# Side-chain edits in a minibinder against a serine/threonine protein kinase

The target is a serine/threonine protein kinase, and the sequence used may represent a single domain of it.

Target sequence: MSPSWKQFGIKAEFVERVKVKMKNPATKERIKGLLEGITKYDLQDRAKVRKWAKTFAKILNEPLTETQEDQLVNFIIAQKIDPNNMLHLIKLYTMFR

The starting design is a helical minibinder of 91 residues.

Starting binder sequence: NEKESILDDYYFLLFALDIQQSRLFGGGKSGKVSPEYIRKITEQIKKIRSIFNELERRVKNGEDNFEELAEKFDKEFEKLVKIAREMEKSQ

Co-folded model of the target and the binder:
Amino acid sequence: MSPSWKQFGIKAEFVERVKVKMKNPATKERIKGLLEGITKYDLQDRAKVRKWAKTFAKILNEPLTETQEDQLVNFIIAQKIDPNNMLHLIKLYTMFR
Amino acid sequence: NEKESILDDYYFLLFALDIQQSRLFGGGKSGKVSPEYIRKITEQIKKIRSIFNELERRVKNGEDNFEELAEKFDKEFEKLVKIAREMEKSQ
Repeated sequence: MSPSWKQFGIKAEFVERVKVKMKNPATKERIKGLLEGITKYDLQDRAKVRKWAKTFAKILNEPLTETQEDQLVNFIIAQKIDPNNMLHLIKLYTMFR
Repeated sequence: NEKESILDDYYFLLFALDIQQSRLFGGGKSGKVSPEYIRKITEQIKKIRSIFNELERRVKNGEDNFEELAEKFDKEFEKLVKIAREMEKSQ
């Protein structure tokens, strides 16, 4: 059974590059700032999630095609993330291991 | 540098814990979580970070004796999951 994110078309190579780039402390602070104040309602708004995906990609220097943006947006929407729920973050981490 | 790649999952997890810890103190949820759970989670995250700091040091220095710390990290992380589950049930 493929991981849930692969079923959305997200490539394993992309995920690994993100993990490597997230080792940079300045990059982590920029991403943390990007995610500041996000609500569970924001994470169900496709336009907001697409904007965040574009900014996330820019910070990481990982240009996305429009198709890749759609894949990320669809994945995030499908997860129904409540960013105040620790178990949701734990589930996300487990998916990407 | 293959051994450093094992750190990638840990960096991702610790970033997620930073966000969650900030939200516990920052107030989006704070009025509904007892001080006891906030304290338990904060102390557990601190312990997890301490273990990771030494794990990171050993891996980056090429030391082969990091597996015990990785196991300890997993055990302490499972305790955090348990506390989080109890907290969600208490609401």

The site on the target combines a lysine-rich helical stretch, from Glu16 to Leu35, with a largely hydrophobic helix running from Met86 to Phe96. Loops containing Ile38, Pro83 and Asn84 border it. The binder approaches mainly through its first and third helices.

All structures, and all judgments of whether binding rises, falls or holds, are computed rather than measured. Each mutant is built on the running best, initially the starting design, and compared with it.

## Arg23→Ser

Arg23, in the binder's first helix, lies against target Pro83 and Asn84 and hydrogen-bonds to Asn84 and the backbone of Ile38. With serine here, the binder is predicted to be looser than the running best. The mutant cannot be placed reliably on the target and is dropped. Serine is probably too short to reach these loops.

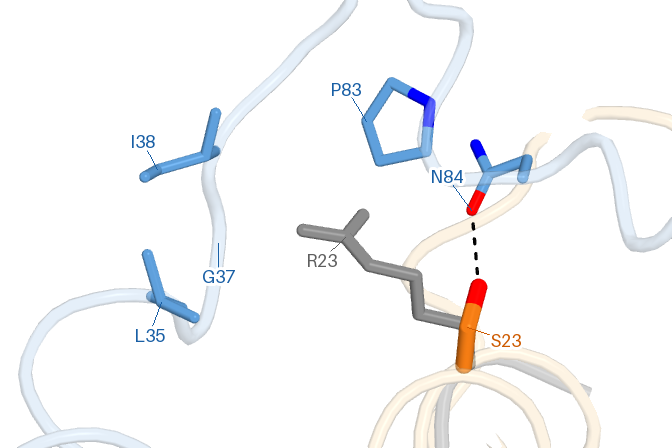
Arg23→Ser near target Ile38, Pro83 and Asn84, with the old side chain gray, the new one orange and target residues blue. The close-ups each come from a single predicted structure, whose polar contacts are dashed; a bond that most other predictions lack is treated as absent in the text.

## Arg23→Glu

Glutamate replaces the same arginine, the binder's link to target Ile38, Pro83 and Asn84. The calculation suggests poorer binding, and arginine stays. The binding geometry is again uncertain. Glutamate is longer than serine, but its carboxylate cannot donate hydrogen bonds to backbone carbonyls, which is arginine's likely role.

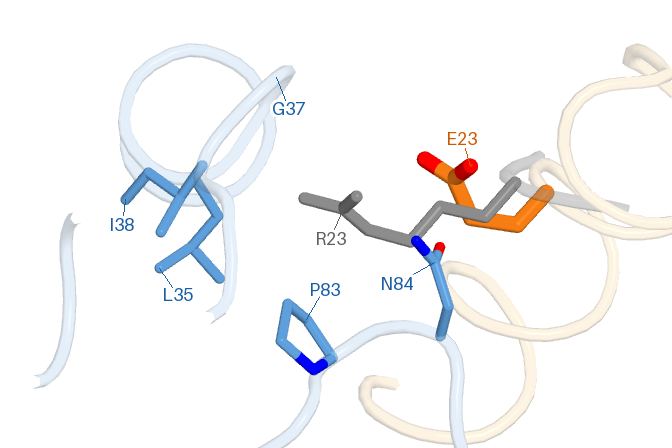
Arg23→Glu beside target Ile38, Pro83 and Asn84.

## Asp9→Ser

Asp9, in the first helix, forms a salt bridge with target Lys19 and rests against Arg97. The edit is predicted to be favorable and joins the running best.

Ser9 keeps the Arg97 contact without the salt bridge. Binder Arg23 gains a hydrogen bond to the target's Pro83 backbone, and binder Phe77 and Glu88 meet target Tyr93 and Leu87, while binder Phe12 loses Tyr93. The smaller residue may allow a better overall seating that outweighs an exposed ion pair.

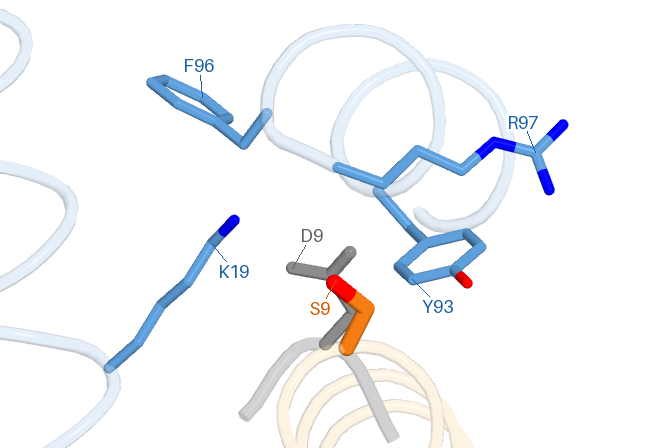
Asp9→Ser with target Lys19, Tyr93, Phe96 and Arg97.

## Leu17→Asp

Leu17, in the first helix, only grazes target Met86. Taken on its own, aspartate here appears to disfavor predicted binding strongly, and it is rejected. No dependable binding arrangement emerges. A charge beside the hydrophobic interface is probably costly, and leucine may also support the binder's own fold.

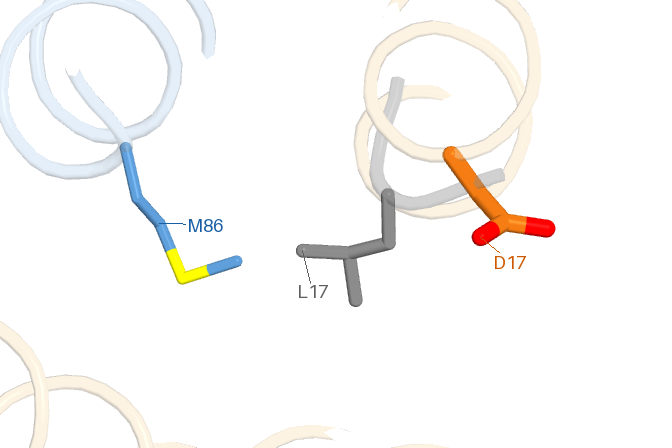
Leu17→Asp near target Met86, with the mutant laid onto the earlier design's pose.

## Gln20→Arg

Gln20, in the first helix, hydrogen-bonds to the backbone of target Asn84 and contacts Met86 and Leu89. Arginine is modelled as a large impairment and is not kept. The mutant's position on the target is unresolved, but a long, charged side chain plausibly fits badly in this close, partly nonpolar space.

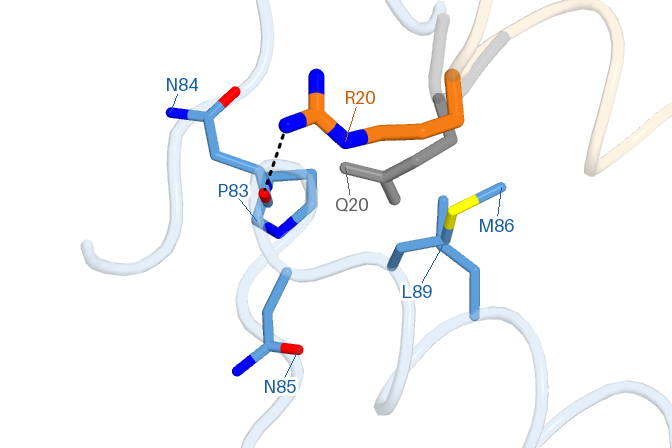
Gln20→Arg beside target Asn84, Met86 and Leu89.

## Arg23→Lys

Binder Arg23 now hydrogen-bonds to target Asn84 and the backbones of Ile38 and Pro83. With lysine in its place, the binder is expected to bind much worse, so arginine remains. This mutant also lacks a reliable placement. Since lysine preserves the charge, the position seems to need the reach and multiple hydrogen-bond donors of the guanidinium group.

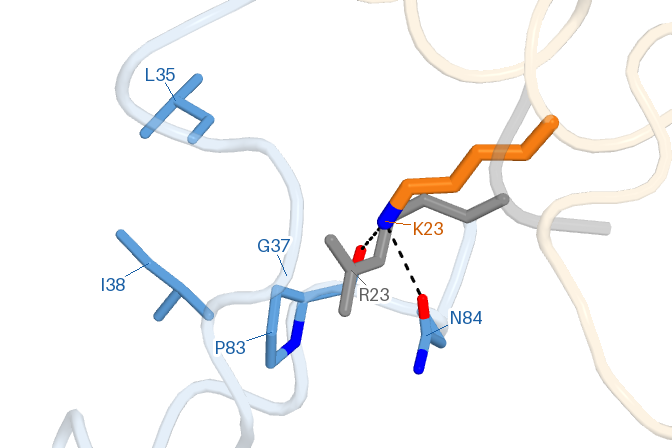
Arg23→Lys near target Ile38, Pro83 and Asn84.

## Glu88→Asn

Glu88, late in the binder's third helix, leans on target Leu87. Predicted binding for the asparagine mutant is on par with the running best, which is unchanged. Asn88 hydrogen-bonds to target Asn85 instead, apparently exchanging one peripheral contact for another of similar value.

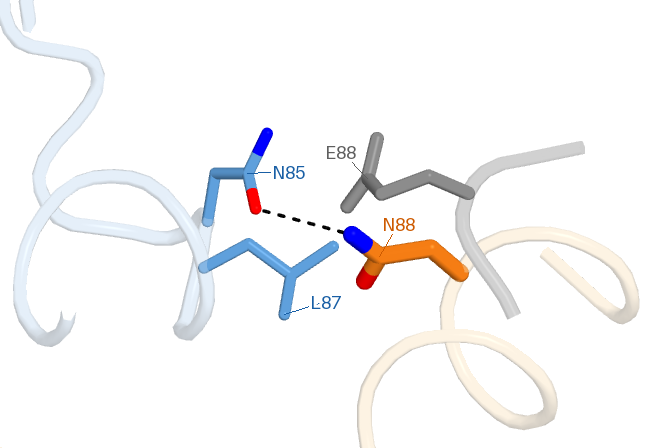
Glu88→Asn with target Asn85 and Leu87.

## Ser5→Lys

Ser5, early in the first helix, has no persistent contact with the target. The modelling suggests better binding with lysine, and the edit is carried forward.

Lys5 has no lasting partner either, and binder Arg23 loses its hydrogen bond to the target's Pro83 backbone, so the contacts do not explain the gain. Longer-range attraction to target Glu16 or a more stable helix is possible.

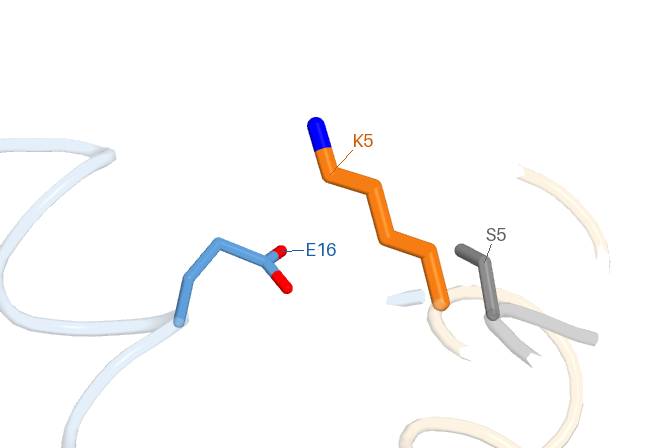
Ser5→Lys in the vicinity of target Glu16.

## Gln91→Asn

Gln91, the binder's terminal loop residue, makes no regular target contact. The edit has essentially no predicted effect and is not adopted. Asn91 also stays clear of the target, although binder Glu88 picks up target Asn85. A conservative change at a free terminus probably matters little.

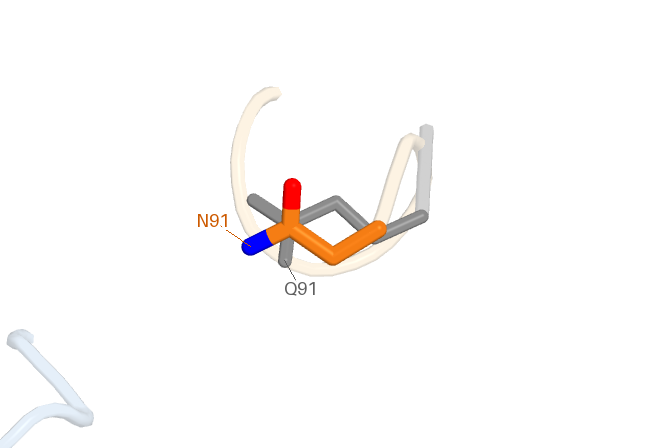
Gln91→Asn, with no target residue close enough to be drawn.

## Asp18→Tyr/Gly28→Val/Leu80→Met

In the first helix, Asp18 forms a salt bridge with target Lys32, and Gly28 has no sustained target contact. Leu80, in the third helix, sits against target Met86. Together, the edits strongly disfavor computed binding and are discarded.

Tyr18 lies along Lys32 without pairing its charge, Val28 remains out of contact, and Met80 shifts to target Ile90. Binder Leu17 gains contact with Met86. The lost salt bridge, a branched residue replacing glycine, or the repacking could each be responsible.

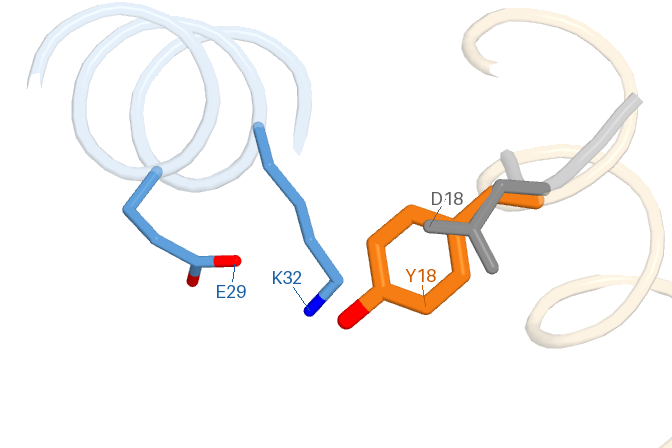
Asp18→Tyr with target Glu29 and Lys32.

## Asp8→Leu/Ile19→Ala/Glu88→Ser

Binder Asp8 forms a salt bridge with target Lys23, binder Ile19 brushes target Lys32 and Leu35, and binder Glu88 contacts target Leu87. The combination is predicted to impair binding greatly and is set aside.

Leu8 meets target Lys19, Val20 and Lys23, while Ala19 and Ser88 make only marginal contacts. Binder Phe77 loses target Tyr93, and gains elsewhere, including a salt bridge from binder Asp74 to target Arg97, do not compensate. Losing the Lys23 pairing or the bulk at binder position 19 may matter, but neither is isolated here.

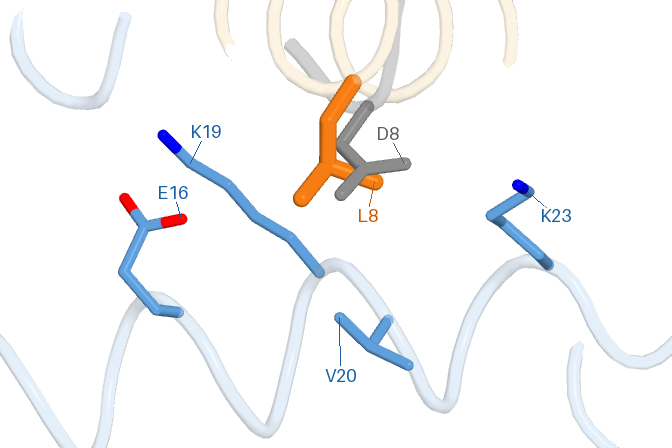
Asp8→Leu beside target Glu16, Lys19, Val20 and Lys23.

## Tyr11→Asn/Gln20→Ser/Gly27→Leu

These positions all lie in the first helix. Tyr11 rests on target Lys23, Gln20 engages target Asn84, Met86 and Leu89, and Gly27 has no stable partner. With the edits in place, the binder is expected to bind far better, and this mutant becomes the running best.

Asn11 retains Lys23 and adds hydrogen bonds to target Lys28 and the Met22 backbone. Ser20 keeps only Met86, Leu27 covers Asn84, and binder Ile19 reaches Leu89. New polar bonds, relief of crowding at position 20 and added packing may all contribute, so the credit belongs to the set.

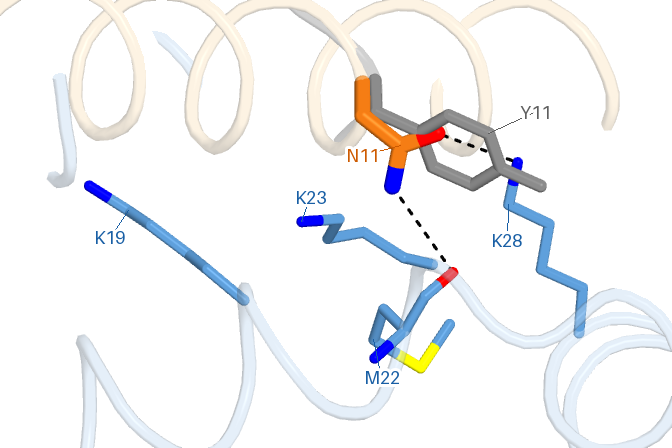
Tyr11→Asn with target Lys19, Met22, Lys23 and Lys28.

## Ala16→Met/Leu17→Met/Arg23→Glu

Binder Ala16 lightly touches target Leu89, and binder Leu17 skims target Met86 and Ile90. Binder Arg23 now hydrogen-bonds to target Asn84 and the backbones of Leu35 and Ile38. The mutant is predicted to be looser than the running best and is not retained.

Met16 reaches target Leu89, Leu92 and Tyr93, and Met17 reaches Ile90. Glu23 loses the hydrogen bonds, and binder Ile19 loses Leu89. Arg23→Glu, unfavorable alone on the starting design, is the likeliest cause and could mask a benefit from either methionine.

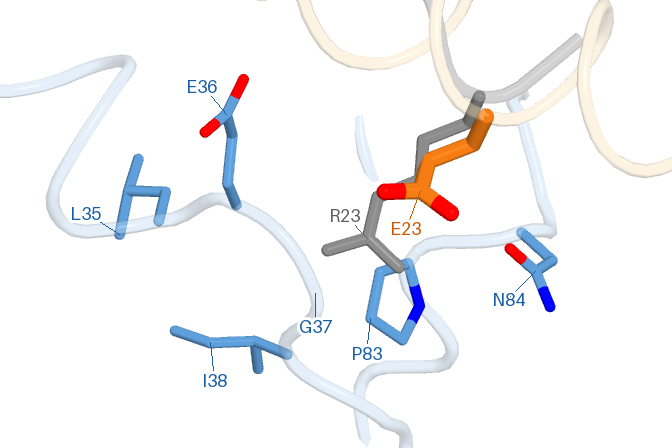
Arg23→Glu near target Leu35, Ile38, Pro83 and Asn84.

## Leu17→Lys

Binder Leu17 sits at the fringe of target Met86 and Ile90. The calculation suggests much poorer binding with lysine, and leucine stays.

Lys17 holds no consistent target contact. Despite some gains elsewhere, binder Ile19 and Phe77 lose target Leu89 and Tyr93, respectively. Because both charges fare badly here, the position probably needs a hydrophobic residue, however slight its direct contact.

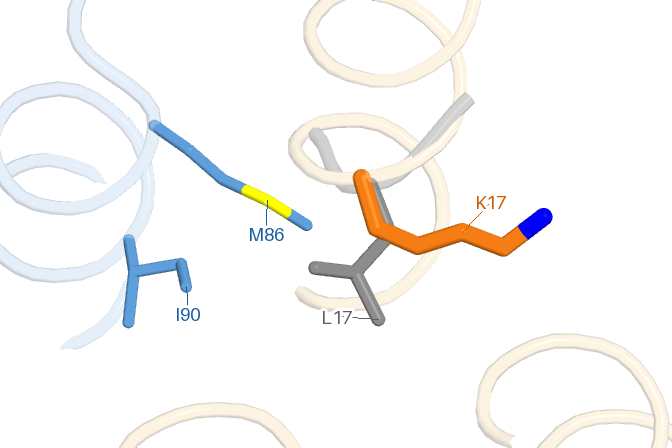
Leu17→Lys near target Met86 and Ile90.

## Ile19→Val

Ile19, in the first helix, is in contact with target Leu89. Valine is computed to have little effect, and isoleucine is kept. Val19 only just reaches target Leu35 and Leu89, while binder Phe15 gains Leu35 and binder Phe12 loses target Phe96. Small adjustments seem to absorb the missing carbon.

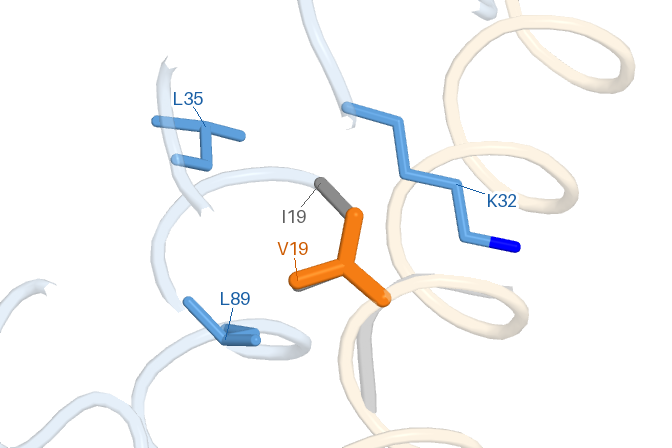
Ile19→Val with target Lys32, Leu35 and Leu89.

## Glu88→Asn on the updated binder

Binder Glu88 still leans on target Leu87. In this background, asparagine appears neutral for predicted binding and is left out. Asn88 again hydrogen-bonds to target Asn85, while binder Ile19 gains target Lys32 and binder Phe12 loses target Phe96. The repeated result suggests a tolerant edge position.

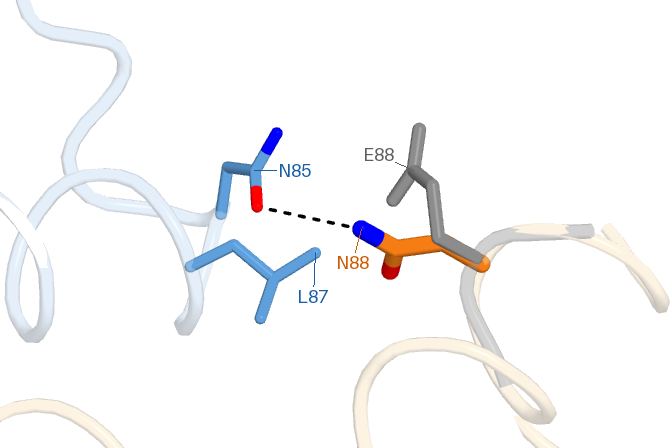
Glu88→Asn in the updated binder, beside target Asn85 and Leu87.

## Ala16→Leu

Ala16, midway along the first helix, has only a glancing contact with target Leu89. Leucine is predicted to improve binding and enters the running best.

Leu16 nestles against target Leu89, Leu92 and Tyr93, and binder Phe77 gains target Thr94. The larger side chain probably fills a hydrophobic space that alanine leaves open. Methionine reaches the same residues, consistent with its having been masked in the earlier combination.

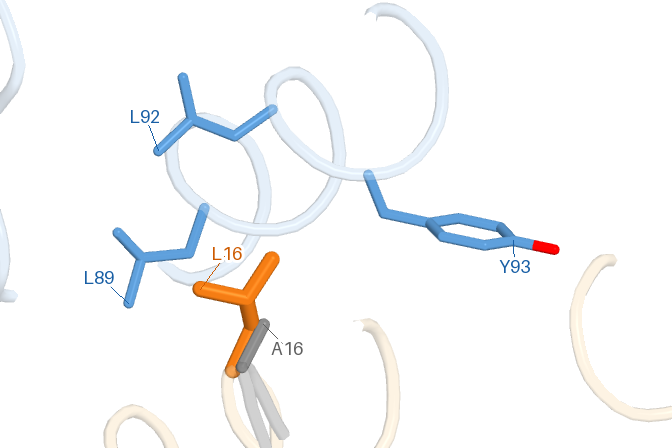
Ala16→Leu against target Leu89, Leu92 and Tyr93.

## Leu24→Gln

Leu24, in the first helix, has no enduring target contact. With glutamine, the binder is expected to bind about the same, and the edit is not taken up. Gln24 hydrogen-bonds to the backbone of target Asn84, but binder Ile19 loses target Leu89. The two changes may cancel.

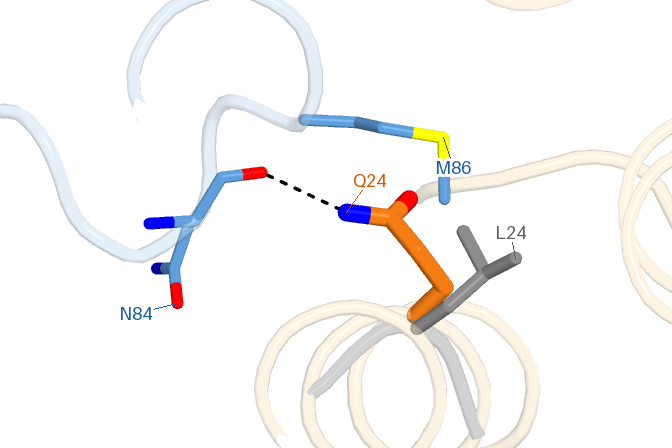
Leu24→Gln near target Asn84 and Met86.

## Leu13→Val

Leu13, in the first helix, lies against target Tyr93. The valine mutant is modelled as a looser binder, and leucine is retained.

Val13 still touches Tyr93, but binder Leu16, Asp18 and Ile19 lose packing with target Leu92, Lys32 and Leu89, respectively. Valine is shorter and less suited to a helix, so it may unsettle the seating of this whole segment.

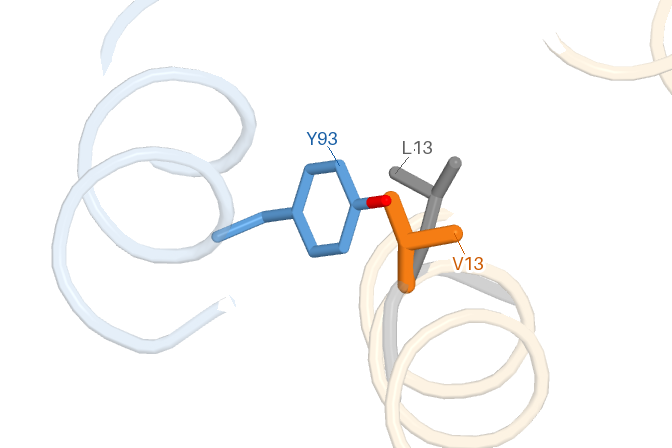
Leu13→Val beside target Tyr93.

## Overall best design and the preferences of the site

The overall best carries Ser5→Lys/Asp9→Ser/Tyr11→Asn/Ala16→Leu/Gln20→Ser/Gly27→Leu. It is predicted to bind far better than the starting design, and its interface is modelled with confidence.

Final binder sequence: NEKEKILDSYNFLLFLLDISQSRLFGLGKSGKVSPEYIRKITEQIKKIRSIFNELERRVKNGEDNFEELAEKFDKEFEKLVKIAREMEKSQ

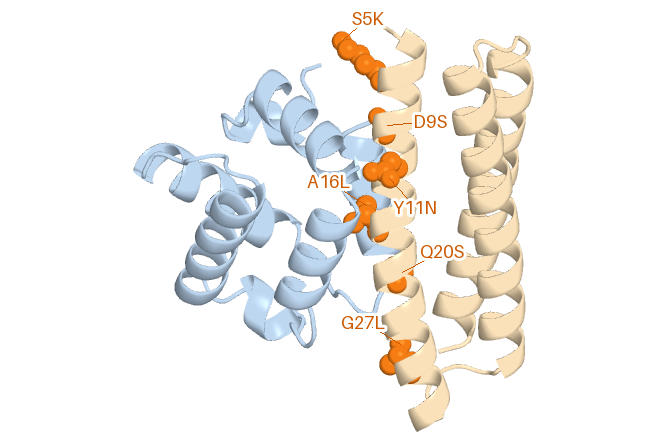
The final complex, with the target pale blue, the binder pale orange and side chains that differ from the start shown as orange spheres.

The predictions favor a hydrophobic center, with leucines at binder positions 13 and 16 against target Tyr93 and its neighbors, another leucine at 17, and isoleucine or valine at 19. Binder Phe12, Phe15, Phe77 and Val81 extend this surface in the model, though they are untested.

Around that center, the predictions favor arginine at binder position 23 to hydrogen-bond with the target backbone and Asn84. They also favor serine at 9, which bonds to target Lys19 in the final model, and lysine at 5, for unclear reasons. Asn11, Ser20 and Leu27 are supported as a group. Binder Asp8 and Asp18 pair with target Lys23 and Lys32 and seem worth keeping, although each is replaced only in combination. Binder positions 24, 88 and 91 tolerate the polar substitutions tried.

The changes to avoid, by the same predictions, are a charge at binder position 17, arginine at 20, valine at 13, and replacement of Arg23, even by lysine.